User: The target is the bacterial UPF0162 protein HI_1558: MKYYRRALYDKFVHFYLVISDDGSSEAQLRGKMGGLVRKARKKISPDWPKEEQIHQLLQLFYGDWGFHCDPEDYFYARNLYLPYVFEHRQGMPVTLGAMVFYLAEALDLPIYPVNFPTQLILRAEVRDEVAFIDPWDGTYISQEKLQQLYEGAFGFGAKIQPEELDRADLSLLYSRFEQLAKNALIREEHNDMAYHYIKNLMITDAENPYHIRDRGLVLAQMGAYPSALKDLEFFVEHCPKDPTAAFIRTQLLELKGEINKDTFPLH
The starting binder is a nanobody: QVQLVESGGGLVRTGGSLRLSCAASGSIRGSSIFKWYRQAPGLQREWIATILSTGKVYYASSVEGRFTGSRENEETVYLYLNNLEPEDTAVYYCEVAITDTGEIYWGQGTQVTVSS

Predicted complex (target, then binder):
Amino acid sequence: MKYYRRALYDKFVHFYLVISDDGSSEAQLRGKMGGLVRKARKKISPDWPKEEQIHQLLQLFYGDWGFHCDPEDYFYARNLYLPYVFEHRQGMPVTLGAMVFYLAEALDLPIYPVNFPTQLILRAEVRDEVAFIDPWDGTYISQEKLQQLYEGAFGFGAKIQPEELDRADLSLLYSRFEQLAKNALIREEHNDMAYHYIKNLMITDAENPYHIRDRGLVLAQMGAYPSALKDLEFFVEHCPKDPTAAFIRTQLLELKGEINKDTFPLH
Amino acid sequence: QVQLVESGGGLVRTGGSLRLSCAASGSIRGSSIFKWYRQAPGLQREWIATILSTGKVYYASSVEGRFTGSRENEETVYLYLNNLEPEDTAVYYCEVAITDTGEIYWGQGTQVTVSS
């Protein structure tokens, strides 16, 4: 499968442009990686073995350029905002992984994203071997560690399927990012940003029950209780066995109580 | 839907040790990252440690070398508190983040009291 280096990065650009409602930064954000590619090409010789080029790229990105995840606060939504990532050299594994993938493809290095069931990782394909890279800090992950992660999530004795370590389907990575971004904005009560982003996602996917659920949660946080009730009822009706359904039913009860309070003071 | 329960706190003398546990109940889909925080009376909450899904642990400088974090599985982590000092007296909280969805959950905390 051939990847385009911009496909994943452009998703983060689009995300930021939608939530900031600021088109003036588009050209700068799309061009930022070009500058980093030029710097990498000055430091990394194409004549070196691929293993050495990969090692030097990871040292450059995570070391010299200082891109990192802050273990205290990497989970905040601002770590998804490309201007913040470039200014502070700080992001989430998903943003840093997309940038490493961009650089690797631009340098013709065989690094690819992997949609591992528990987390995003990268794979390096050098000669007859595959190695896995943690986008958190650019360190290699052993097969034994990957198996431990898998068993931790799916139970002792669970076996990694070969396709779960293959080059990722970009559409699955997009879905993972979109849910992560929605949850971060909702959790931090960035309601205007969250609403705007969800509406944008729904342009091509209007009946997606998870978008409707998340719109309902945002509407509830904004005090639009009748509209929130409608959205959350839709979700529970269409996805009654989803793991979040119990939480959503609790929200429905609270919303019904709020609507009843509003009917008393209508005099 | 994930509930966290911290345990293992208590009263201990200066120089003593405790093991705190944090266990998640309910469904955790995907990998989890746990953090430990503490809050002493009248002070702001202080980050102590982050335990990645890979088992790698990061520590605040105030506790590095004395505290050790570990992970049993995707749902349970520990914090070993060694060489405790009165300044370590606080309520200790755990937080879990589900990396796939970005959901964050907190526990109610467990009290650690270090006497002289």
């Amino acid at each position: 499968m051939k990847y385009y280096r911009r496909a994943l990065y452009d998703k983060f650009v689009h995300f930021y442009l939608v939530i900031s409602d600021d088109g003036s930064s588009e050209a700068q954000l799309r061009g930022k990686m070009g500058g980093l590619v030029r710097k990498a090409r000055k430091k990394i010789s194409p004549d070196w073995p691929k293993e050495e080029q990969i090692h030097q790229l990871l040292q450059l990105f995570y070391g010299d350029w200082g891109f990192h995840c802050d273990p205290e606060d990497y989970f905040y939504a601002r770590n998804l905002y490309l201007p913040y990532v470039f200014e502070h050299r700080q992001g989430m594994p998903v943003t840093l992984g997309a940038m490493v993938f961009y650089l690797a493809e631009a340098l013709d290095l065989p690094i690819y994203p992997v949609n591992f069931p528990t987390q995003l990782i990268l794979r390096a394909e050098v000669r007859d071997e595959v190695a896995f890279i943690d986008p958190w800090d650019g360190t290699y992950i052993s097969q034994e560690k990957l198996q431990q992660l898998y068993e931790g999530a799916f139970g002792f004795g669970a076996k990694i399927q070969p396709e779960e370590l293959d080059r990722a389907d970009l559409s699955l990575l997009y879905s993972r990012f979109e849910q992560l971004a929605k949850n971060a904005l909702i959790r931090e009560e960035h309601n205007d940003m969250a609403y705007h982003y969800i509406k944008n996602l729904m342009i091509t996917d209007a009946e997606n029950p998870y978008h409707i659920r998340d719109r309902g949660l945002v509407l509830a946080q904004m005090g639009a209780y009748p509209s929130a009730l409608k959205d959350l009822e839709f979700f529970v009706e269409h996805c009654p066995k989803d793991p979040t359904a119990a939480f959503i039913r609790t929200q429905l009860l609270e919303l019904k109580g709020e609507i009843n309070k509003d009917t008393f003071p209508l005099h | 839907q994930v509930q966290l329960v911290e345990s293992g706190g208590g009263l201990v003398r200066t120089g003593g040790s405790l093991r705190l546990s944090c266990a998640a109940s309910g469904s955790i889909r995907g990998s989890s990252i746990f953090k430990w925080y503490r809050q002493a009376p009248g002070l702001q909450r202080e980050w102590i440690a982050t335990i990645l899904s890979t088992g790698k642990v990061y520590y605040a400088s105030s506790v590095e070398g004395r505290f050790t974090g570990s992970r049993e599985n995707e749902e349970t982590v520990y914090l070993y508190l060694n060489n405790l000092e009165p300044e370590d007296t606080a309520v200790y909280y755990c937080e879990v983040a589900i990396t796939d969805t970005g959901e964050i959950y907190w526990g109610q905390g467990t009290q650690v009291t270090v006497s002289s």
How does it sit?

Reply: With each chain numbered sequentially, CDR1 lies against target Y74 and T118. CDR2 covers target P71 and W136 and forms a salt bridge to D137, while CDR3 reaches target F75, R176, N183 and R187. All structures and binding effects here are computed predictions, not measurements.

User: In CDR3, D100 forms a salt bridge with target R176. Does D100N undermine the predicted binding?

Reply: No, it keeps pace, and the starting design stays. N100 hydrogen-bonds to the backbone of target P117 instead, which may offset the lost charge pair.

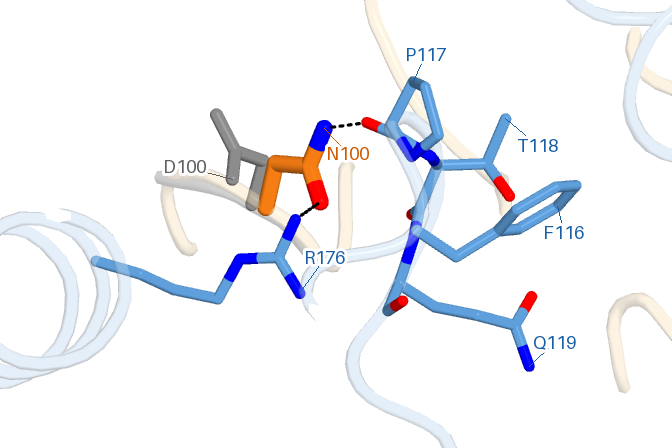
D100N near target P117, T118 and R176, with the old side chain gray, the new one orange and target residues blue. Here and below, any dashes link polar atoms that lie close in one sampled model; a bond that most other predictions lack is treated as absent in the text.

User: G30 grazes target P117, T118 and A153. L52 and Y58 rest against target W136, with Y58 also hydrogen-bonding to it and touching P71. Would G30S/L52M/Y58D be worth keeping?

Reply: No, predicted binding declines sharply, and no reliable pose emerges. Losing the Y58 ring and putting a negative charge near target D137 could be responsible, but the three changes cannot be separated.

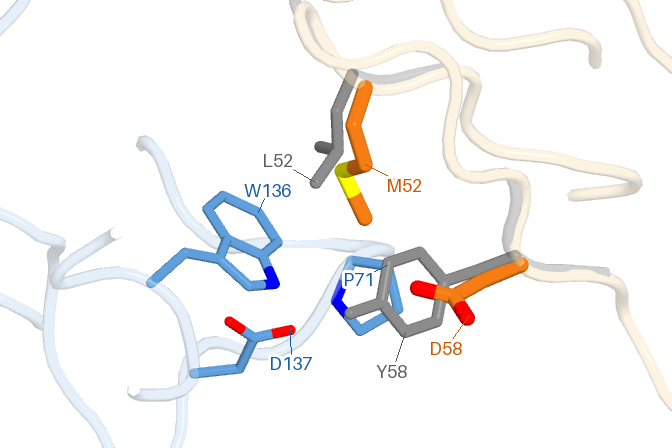
Y58D and L52M beside target P71, W136 and D137.

User: A97 in CDR3 sits against target F75. With A97I, does the binder become less sticky?

Reply: Yes, it is predicted to be less sticky, and its placement becomes uncertain. A branched side chain probably needs more room than the target's ring leaves.

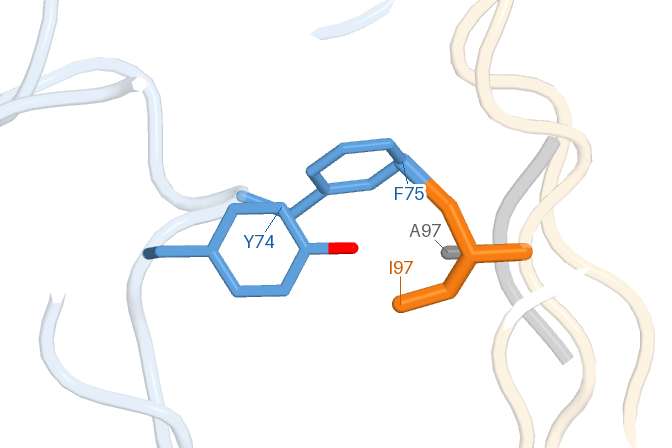
A97I beside target Y74 and F75.

User: Return to D100, the partner of target R176. Which should bind more tightly, D100K or the starting design?

Reply: The starting design, by a wide predicted margin. The variant has no dependable pose. Since neutral asparagine is tolerated, the likely problem is a long, positive side chain facing arginine.

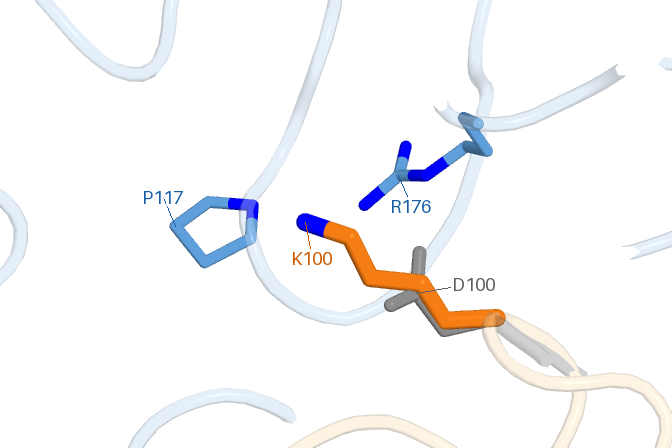
D100K laid onto the earlier design's pose, near target P117 and R176.

User: T50 touches target P71 and hydrogen-bonds to its backbone, T101 has a backbone hydrogen bond with target N183, and G30 makes only glancing contacts. Should G30T/T50Q/T101N be avoided?

Reply: Yes, predicted binding drops steeply, leaving no trustworthy arrangement. Glutamine may be too long for the close fit at target P71, though either other substitution could contribute.

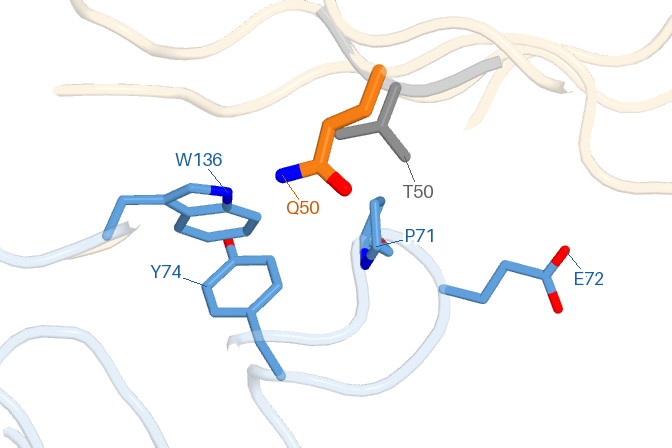
T50Q among target P71, E72, Y74 and W136.

User: S31 nestles against target T118 and hydrogen-bonds to its backbone, while L52 meets target W136. True or false: S31T/L52V would cost some binding.

Reply: True, the prediction shows a loss, and the pose is uncertain. Both new residues branch next to the backbone, so threonine might crowd target T118, or the shorter valine might fall short of W136.

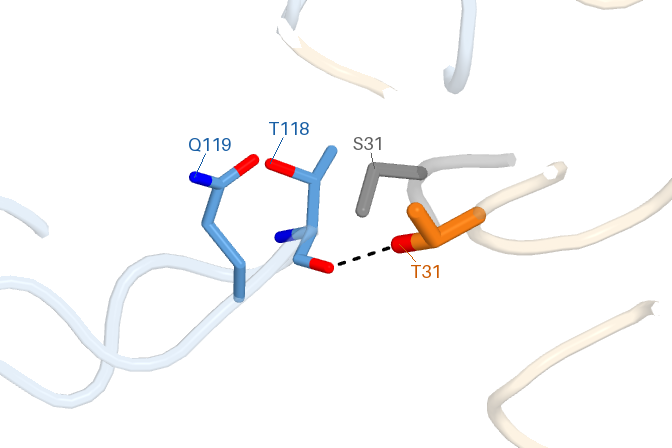
S31T beside target T118 and Q119.

User: Besides L52 on target W136, I98 brushes target F75, and the G102 backbone hydrogen-bonds to target R187. Does L52D/I98F/G102A undermine the starting design?

Reply: Yes, it badly undermines predicted binding, and the binder has no convincing placement. A charge against the target's tryptophan is a plausible cause, as is added bulk in CDR3.

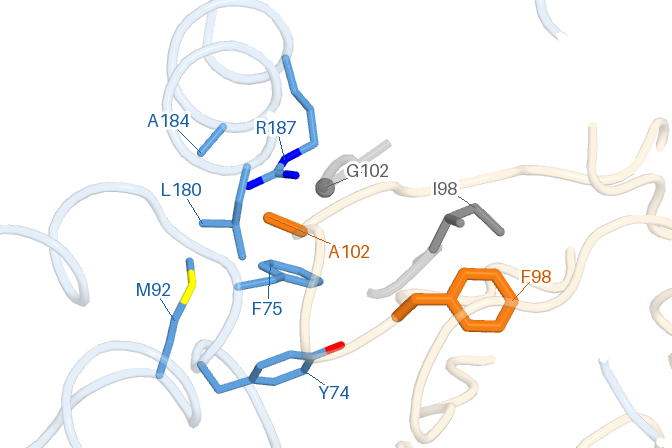
G102A and I98F near target F75, L180 and R187.

User: I33 in CDR1 leans on target Y74. Would I33H be worth keeping?

Reply: Yes, predicted binding improves, making it the best design so far. H33 still lies against target Y74, and its flat, polar ring may suit tyrosine better. The contacts alone don't explain the gain, since S31 loses its hydrogen bonds to the target T118 backbone and S53 loses one to target Q119.

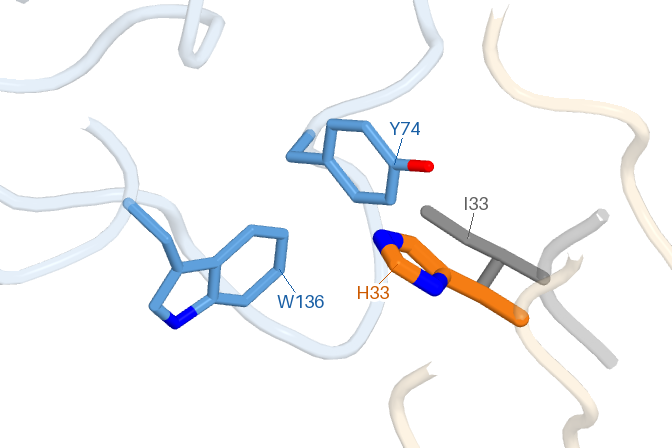
I33H beside target Y74 and W136.

User: With H33 in place, R29 has no steady contact. K56 pairs with target D137 and hydrogen-bonds to T139, and Y58 still covers target P71 and W136. Does R29E/K56R/Y58F make the binder less sticky?

Reply: Yes, less sticky in the prediction. E29 only skims target P243. R56 keeps the salt bridge but loses the bond to target T139, and F58 keeps the packing but has no hydroxyl to bond with target W136. Those missing hydrogen bonds may account for the decline.

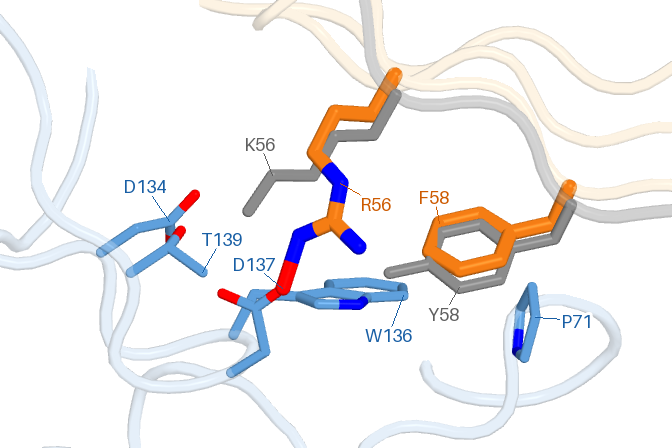
Y58F and K56R near target P71, W136, D137 and T139.

User: In the I33H design, T99 only brushes target Y74, F75, T118 and L180, and D100 only brushes target P117, T118 and R176. Which should bind more tightly, this design or its T99E/D100N variant?

Reply: The variant is predicted to, and it becomes the best design so far. E99 reaches target Q119, N100 hydrogen-bonds to the target P117 backbone and touches T118, and S31 regains a bond to the target T118 backbone. Firmer contacts probably help. D100N was neutral in the starting design, but neither substitution is isolated on this background.

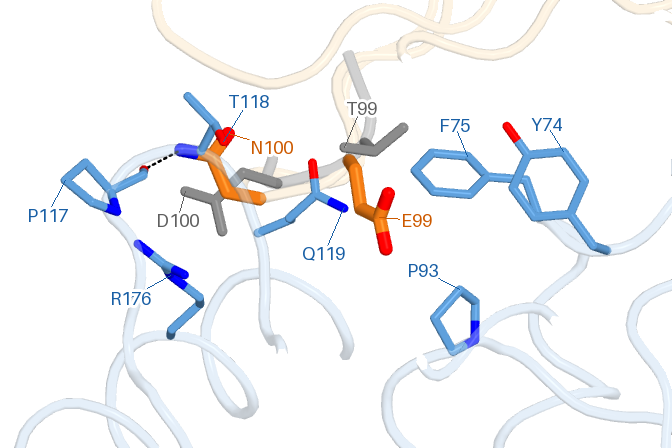
T99E and D100N near target P117, T118, Q119 and R176.

User: In that design, S53 in CDR2 lightly touches target Q119 and L149. Should S53T be avoided?

Reply: Yes, predicted binding drops. T53 makes the same faint contacts, while K56 loses its bond to target T139 and E99 loses touch with target Q119. The extra methyl may nudge the loops out of position.

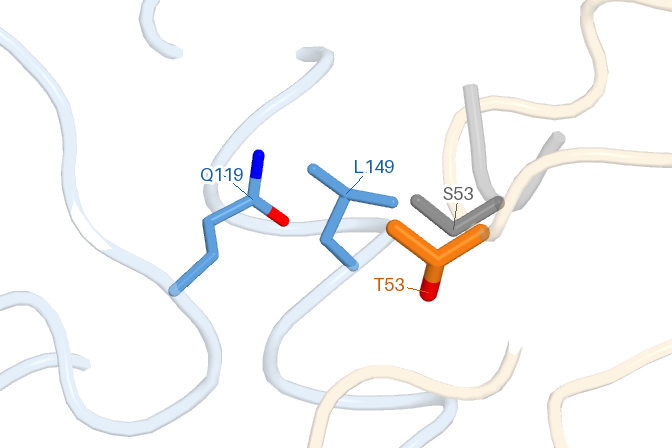
S53T beside target Q119 and L149.

User: T54 has a backbone hydrogen bond with target K145, and I104 rests on target F75 and R187. True or false: T54W/I104L would cost some binding.

Reply: True, and the predicted loss is large. L104 keeps the same partners, and W54 spreads across target D134, W136, K145 and L149. However, the backbone bond disappears, K56 loses target D137 and T139, and E99 loses target Q119. The bulky ring may displace these polar contacts, though I104L could share the blame.

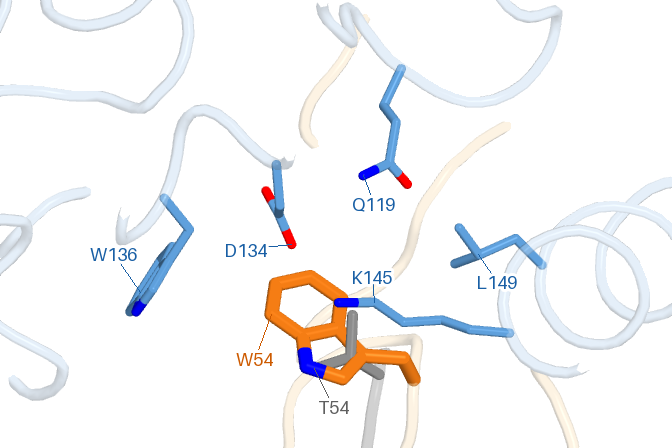
T54W among target D134, W136, K145 and L149.

User: A97 still sits against target F75. Does A97G undermine the best design so far?

Reply: No, it keeps pace in the prediction, and A97 stays for now. G97 hardly reaches target F75, K35 gains contact with target Y74, and S31 loses a bond to the target T118 backbone. These shifts may cancel out.

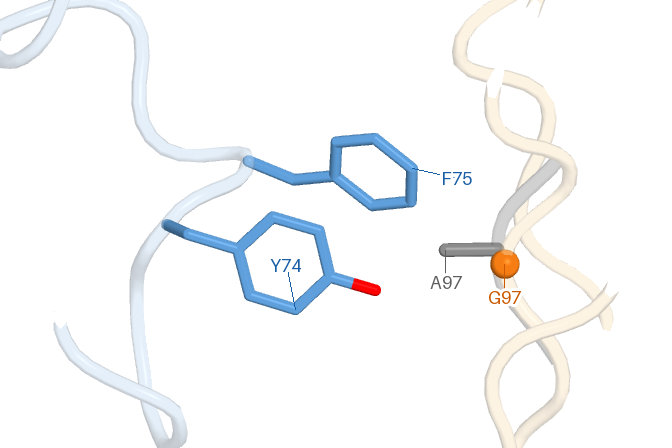
A97G beside target Y74 and F75.

User: H33 meets target Y74, S53 grazes target Q119 and L149, and the G102 backbone bonds to target R187. Would H33V/S53I/G102D be worth keeping?

Reply: No, predicted binding declines heavily. V33 still touches target Y74, I53 meets target L149, and D102 contacts target N183 and forms a salt bridge with R187. Yet the backbone bond at 102 is gone, and S31 loses contacts with target T118 and Q119. The new contacts may come at the expense of the overall fit, with no single cause isolated.

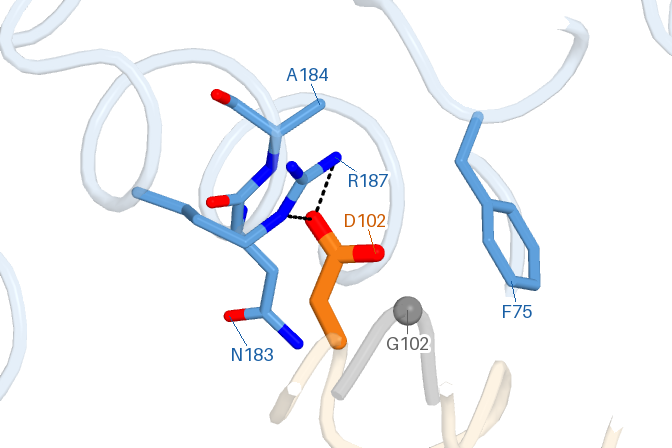
G102D near target F75, N183 and R187.

User: In the best design so far, R29 lies against target F154, S31 hydrogen-bonds to target T118 and Q119, and A97 touches target F75. Does R29L/S31G/A97G make the binder less sticky?

Reply: No, it is predicted to be stickier, and all three are kept. L29 settles on target P243, G31 retains the backbone-to-backbone bond with target T118, and G97 only skims target F75. K35 gains contact with target Y74, while S53 and N100 gain hydrogen bonds to target Q119 and R176, respectively. Since A97G alone was neutral, the CDR1 changes probably matter, perhaps by letting the loop sit closer.

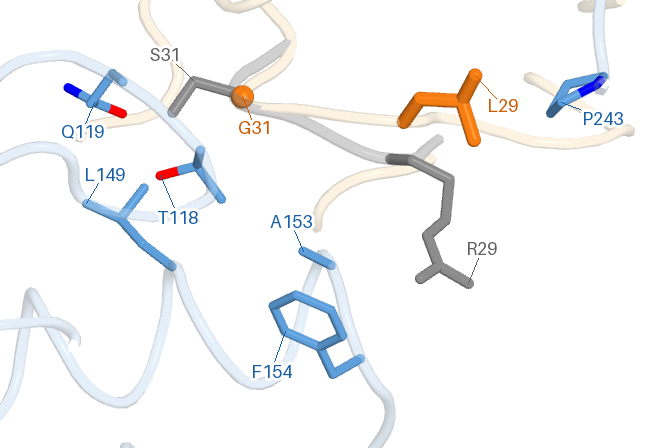
S31G and R29L near target T118, Q119, F154 and P243.

User: Which design is best overall, and what does this target want?

Reply: The best carries R29L/S31G/I33H/A97G/T99E/D100N. It has a confidently modelled interface and is predicted to bind far better than the start.
Its sequence is: QVQLVESGGGLVRTGGSLRLSCAASGSILGGSHFKWYRQAPGLQREWIATILSTGKVYYASSVEGRFTGSRENEETVYLYLNNLEPEDTAVYYCEVGIENTGEIYWGQGTQVTVSS

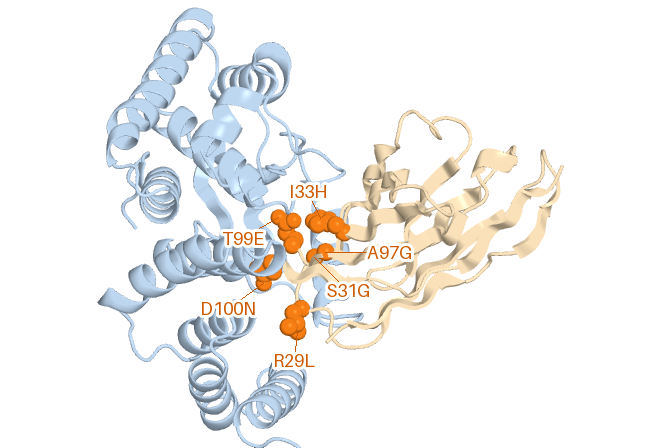
The whole final complex, with the target pale blue, the binder pale orange and side chains that differ from the start as orange spheres.

The predictions favor keeping the binder's W47, T50, L52 and Y58 around target P71 and W136, with K56 supplying a positive charge to target D134 and D137. Histidine suits position 33 against target Y74, and I104 covers target F75 and R187. Backbone hydrogen bonds from G31, T54, T101 and G102 also hold the interface.

They favor small residues at binder positions 53 and 97 and, as parts of combined changes, leucine at 29, glycine at 31, glutamate at 99 and asparagine at 100. They disfavor lysine at 100, isoleucine at 97 and threonine at 53. Bulk at 54 and replacements at 52, 58 or 102 also fare poorly, though only tested alongside other changes. Above all, they argue against adding contacts at the cost of the existing hydrogen-bond network.